# Fitting a helical minibinder to a VanZ-like protein

How does a small protein grip a surface that is oily in the middle and charged at the edges? This site on a VanZ-like domain-containing protein from Candidatus Roizmanbacteria posed that problem, with hydrophobic helices flanked by arginine, lysine and glutamate. The starting design, a 63-residue minibinder, laid its first helix along the site. All structures and outcomes here were predicted by computer, and none was measured.

Target sequence: MRKIMQIVYYWFPPLMWMGIIYFMSSQKSVSVTSDPVAEFVTFKTLHMIEYAFLFFLFYRAFHSLKNMQEYFFALYSFAIAISYSVTDELHQLLIPTRQGRIRDILFDMGGILIMYGIIRKVRLLRKLL

Starting binder, the initial lead: QPPPSLPGRLEELPKAMRLAGSLAVYFVAKADAEDKGPDSEESRRARREAREELEAALRDFLA

## Step 1: E12Y, L23Y and D32M

On the binder's first helix, E12 touched target I102, L23 lay against target M109 and L113, and D32 met target Y71. With E12Y, L23Y and D32M, predicted binding went down sharply. No reliable pose emerged to show which mutation was responsible.

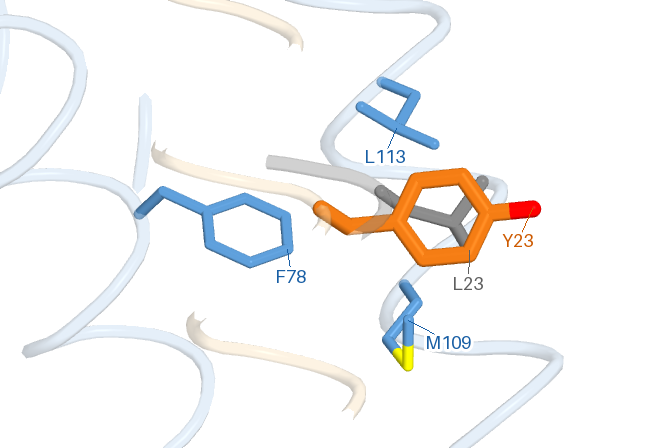
L23Y near target F78, M109 and L113, with the old side chain gray, the new one orange and target residues blue. Each close-up shows one of several predicted models, with close polar atoms joined by dashes; some don't hold up in repeat predictions, and the text doesn't count them.

## Step 2: R9Q

Early in the same helix, R9 leaned on target L93 and hydrogen-bonded to the backbone of target G100. R9Q was predicted to strengthen binding and became the current lead.

Glutamine kept the L93 contact and bonded to the backbone of target I102 instead. Binder E12 gained target R103, while binder L13 lost target L90. Removing a positive charge beside the target's R101 and R103 may have helped.

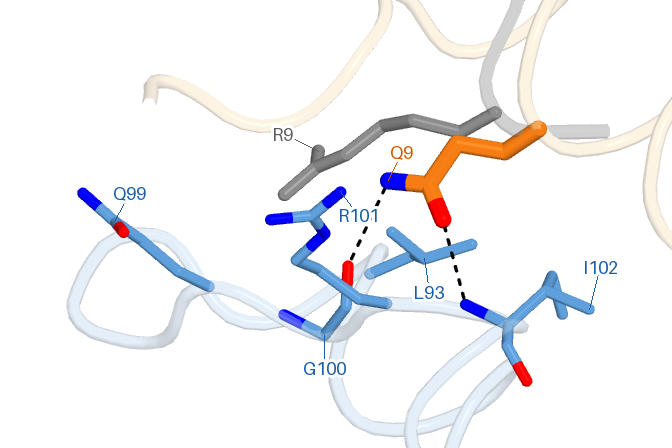
R9Q with target L93 and Q99 through I102.

## Step 3: E12R, A31F and D35R

Binder E12 now touched target R103. Farther along, A31 contacted target Y116 and R120, its backbone hydrogen-bonding to the latter, and D35 formed a salt bridge with R120 near target E70. Together, E12R, A31F and D35R strongly disfavored modelled binding. The pose was uncertain, but placing arginines near the target's own arginines plausibly caused repulsion.

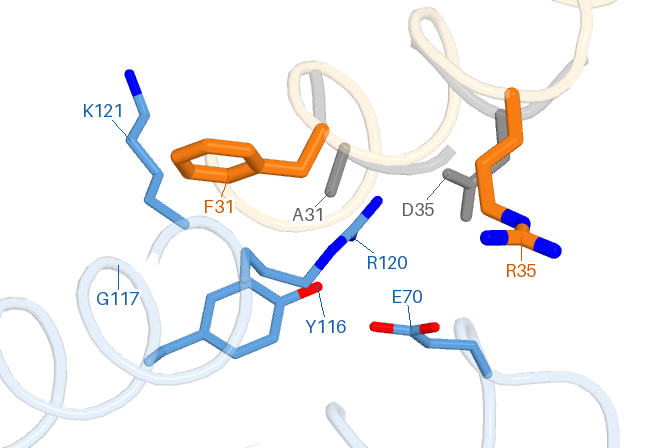
A31F and D35R with target E70, Y116, R120 and K121.

## Step 4: L6M

L6, at the start of the binder's first helix, rested on target L93. With L6M, predicted binding stayed about the same, and the lead kept leucine. Methionine made the same contact, suggesting that either hydrophobic side chain could serve.

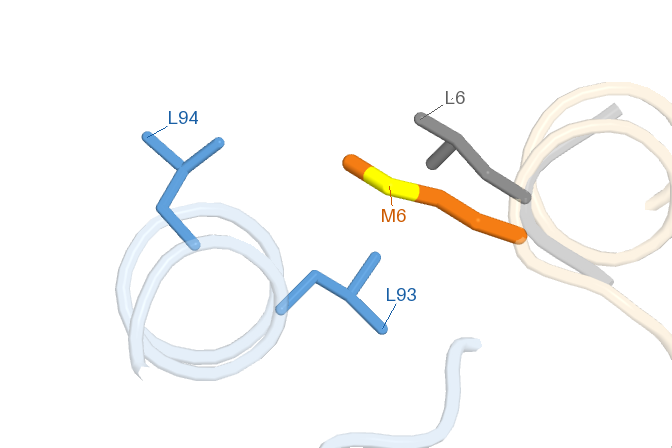
L6M beside target L93 and L94.

## Step 5: L13G, A24E and V28L

Binder L13 touched target V86 and I102, A24 faced target F78, and V28 nestled among target Y71, A74, L75, F78 and Y116. In the computational screen, L13G, A24E and V28L weakened binding greatly, leaving no dependable pose. Each was a suspect: glycine removes packing and loosens helices, glutamate is costly to bury, and leucine needs more room than valine.

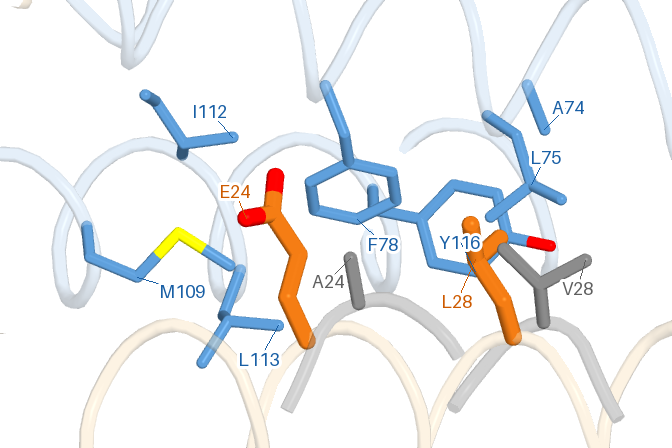
V28L and A24E laid onto the earlier design's pose, near target A74, L75, F78 and Y116.

## Step 6: P2W, P4E and F61D

In the binder's opening loop, P2 grazed target R101 and P4 rested against it. F61, on the second helix, contacted target R103 and L106. The combination of P2W, P4E and F61D disfavored predicted binding.

W2 reached target L94, E4 had no stable partner, and D61 and D35 formed salt bridges with target R103 and K127, respectively. These gains apparently did not repay the lost packing.

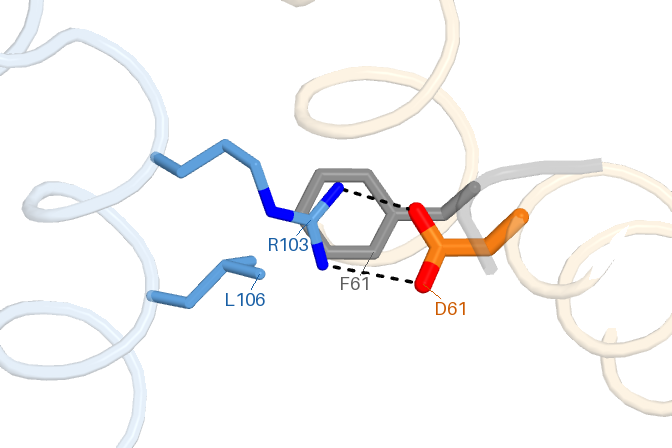
F61D with target R103 and L106.

## Step 7: A24W

The methyl group of binder A24 met target F78 in the middle of the site. Computed binding went down with A24W.

Tryptophan reached widely, touching target F55, A74, L75, F78, M109, L113 and Y116. However, binder L23 lost L113, and binder V28 lost A74 and L75. The large ring seemed to win its contacts by displacing its neighbors.

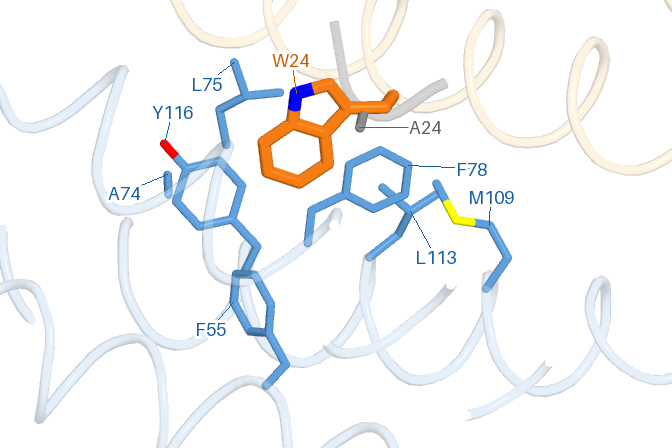
A24W among target residues including F55, L75, F78 and L113.

## Step 8: V28Y

Binder V28 was enclosed by target Y71, A74, L75, F78 and Y116. On its own, V28Y was predicted to weaken binding severely. The variant could not be placed with confidence, probably because tyrosine was too large for the hollow that held valine.

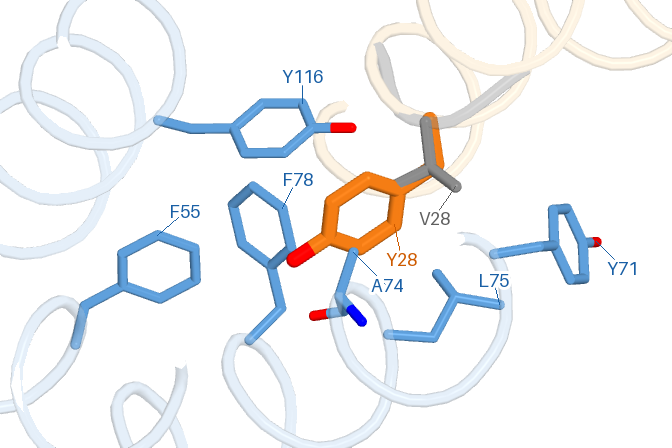
V28Y laid onto the earlier design's pose, amid target Y71, A74, L75, F78 and Y116.

## Step 9: L13Q, A20S and L23A

Binder L13 covered target V86 and I102, while A20 and L23 shared target M109, with L23 also reaching target L113. L13Q, A20S and L23A heavily disfavored computed binding. No clear pose resulted. Making this stripe more polar and less filled likely eroded its hydrophobic fit.

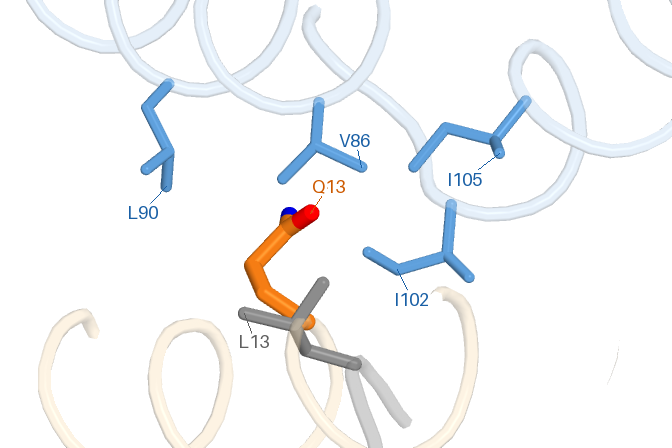
L13Q with target V86, L90, I102 and I105.

## Step 10: P3A, L13P and D35N

Binder loop residue P3 brushed target Q99, L13 sat on target V86 and I102, and D35 paired with target R120. Predicted binding fell steeply with P3A, L13P and D35N, and the pose was unresolved. Proline may have disrupted the helix, and asparagine lacks the charge for a salt bridge.

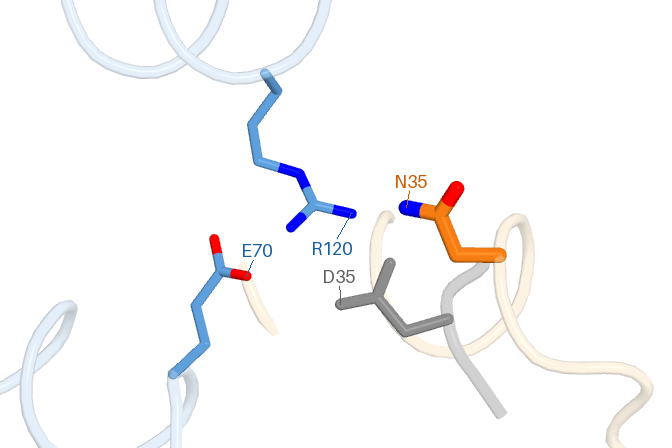
D35N laid onto the earlier design's pose, with target E70 and R120.

## Step 11: P3R, Q9R and E12R

Binder P3 lay just within reach of target Q99, Q9 held target L93 and the I102 backbone, and E12 met target R103. P3R, Q9R and E12R were predicted to make binding much weaker.

R3 found no lasting contact, R9 returned to the target's G100 backbone, and R12 only skimmed I102. Binder A16 lost target I105, and binder F61 lost R103. Repulsion from the target's R101 and R103 was a likely cause, consistent with step 2.

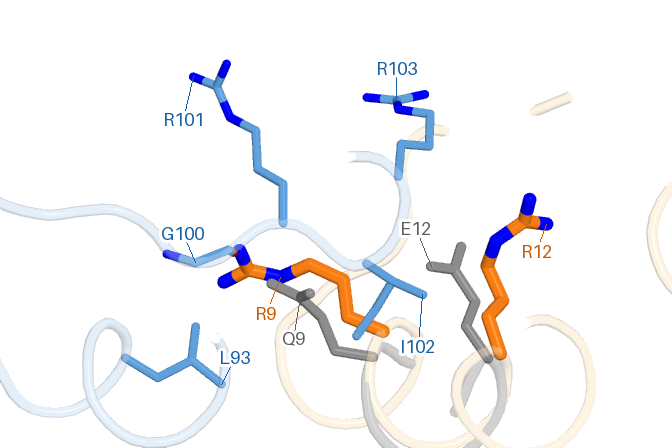
Q9R and E12R with target L93 and G100 through R103.

## Step 12: L23F, A31L and D32Y

Binder L23 contacted target M109 and L113, A31 met target Y116 and R120, and D32 touched target Y71. L23F, A31L and D32Y strongly disfavored binding in the model.

The larger residues kept those partners, with F23 adding target F78 and L31 adding Y71, though the backbone hydrogen bond to R120 disappeared. Despite some gains elsewhere, binder E12, L13 and A16 lost target R103, V86 and I105, respectively. Extra bulk toward one end may have levered the helix away at the other.

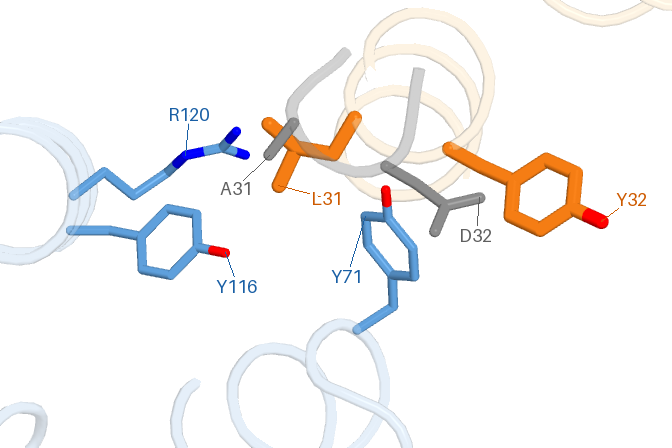
A31L and D32Y with target Y71, Y116 and R120.

## Step 13: P3S, Q9E and A31F

Binder P3 made glancing contact with target Q99, Q9 engaged target L93 and the I102 backbone, and A31 lay against target Y116 and R120. With P3S, Q9E and A31F, predicted binding went up, and this variant became the current lead.

E9 kept glutamine's contacts and added packing against target R101 and I102. F31 gave up the backbone hydrogen bond to R120 but extended to target K121, while S3 only brushed target Q99 and R101. Binder E12 lost target R103, and binder D35 no longer sat close to the like-charged target E70. Glutamate plausibly suited its positive surroundings, and phenylalanine can cover the carbon stems of arginine and lysine, but no mutation could be credited alone.

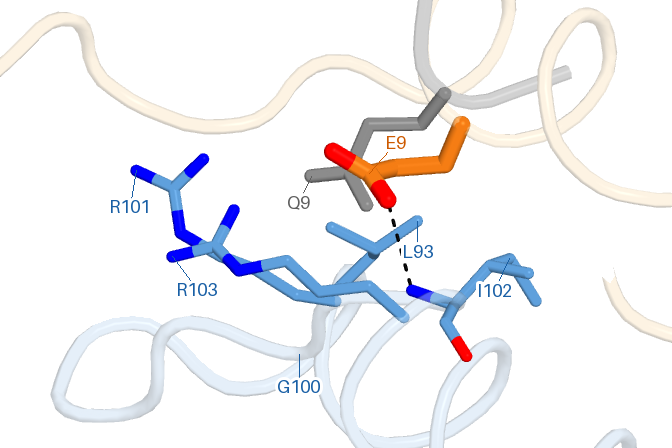
Q9E with target L93 and G100 through R103.

## Step 14: A24L

In the new lead, binder A24 still faced target F78. A24L was predicted to weaken binding greatly.

Leucine added target L75, and other contacts appeared, including a salt bridge from binder E34 to target R120. But binder L10 lost target L90, and binder L13 lost target V86 and I102. As with tryptophan, enlarging this position seemed to unsettle packing elsewhere.

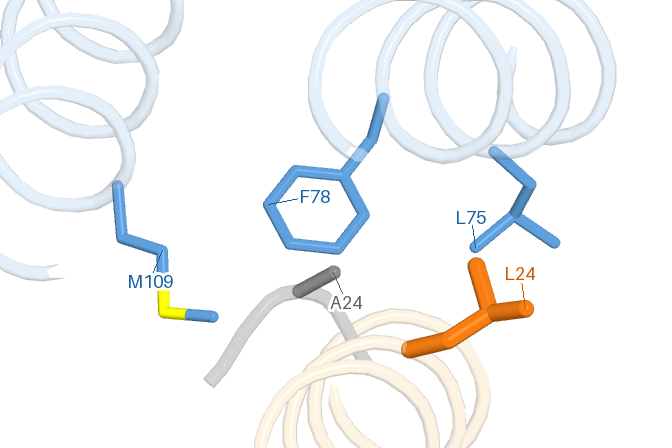
A24L beside target L75, F78 and M109.

## Step 15: F31Y

Binder F31 lay across target Y116, R120 and K121. F31Y had a roughly neutral influence on predicted binding, so the lead kept phenylalanine. Tyrosine retained those partners and the backbone hydrogen bond to R120 returned, while binder P4 lost target G100. The hydroxyl apparently added little.

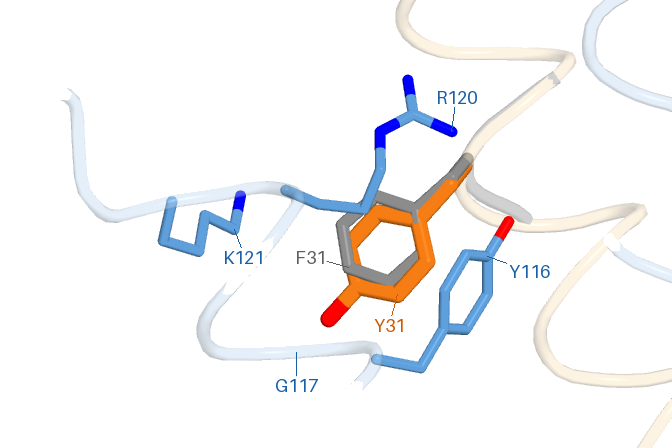
F31Y with target Y116, G117, R120 and K121.

## Step 16: F27Y

Binder F27 rested against target L113 and Y116. Computed binding stayed essentially level with F27Y, which was not carried forward. Tyrosine kept both contacts, while binder F31 gained target G117 and binder P4 lost target G100. The shared aromatic ring probably did the work.

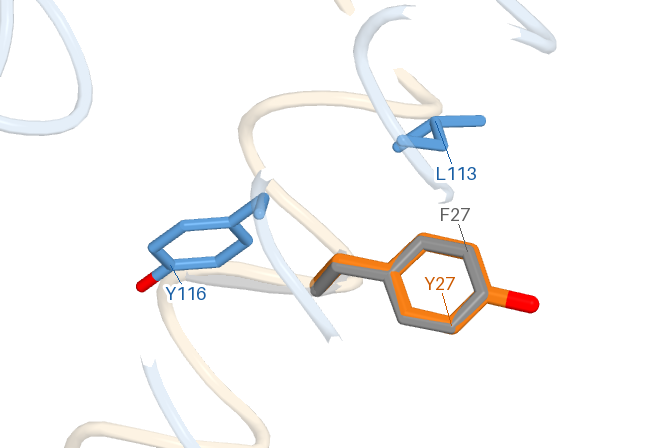
F27Y against target L113 and Y116.

## The final design

The best design came from step 13. It differed from the start by P3S, R9E (by way of glutamine) and A31F, had a confidently modelled interface, and was predicted to bind far better.

Final binder: QPSPSLPGELEELPKAMRLAGSLAVYFVAKFDAEDKGPDSEESRRARREAREELEAALRDFLA

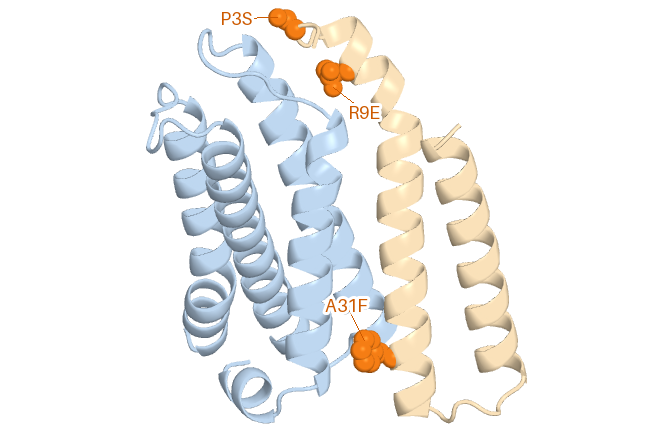
The final complex, with the target pale blue, the binder pale orange and side chains that differ from the start as orange spheres.

## What this target wants from a binder

The predictions favored a helix with an evenly seated hydrophobic face. Binder L6, L10, L13 and A16 covered target L93, L90, V86, I102 and I105. Binder L19, A20, L23 and F27 continued across target L106, M109, L113 and Y116, supported by F61 from the second helix. Methionine was tolerated at position 6, as was tyrosine at 27 or 31.

Near target F78, the models preferred compact side chains: alanine at binder position 24 and valine at 28. At the edges, they favored glutamine or glutamate at position 9, hydrogen-bonded to the target's I102 backbone. The best design also placed an aromatic ring at 31 and kept D35 paired with target R120.

The clearest thing to avoid was extra bulk at 24 or 28, even when it added contacts. Less directly, the combined mutations argued against arginines facing the target's positive edges, against polar or helix-breaking residues in the hydrophobic face, and against trading F61's packing for a salt bridge.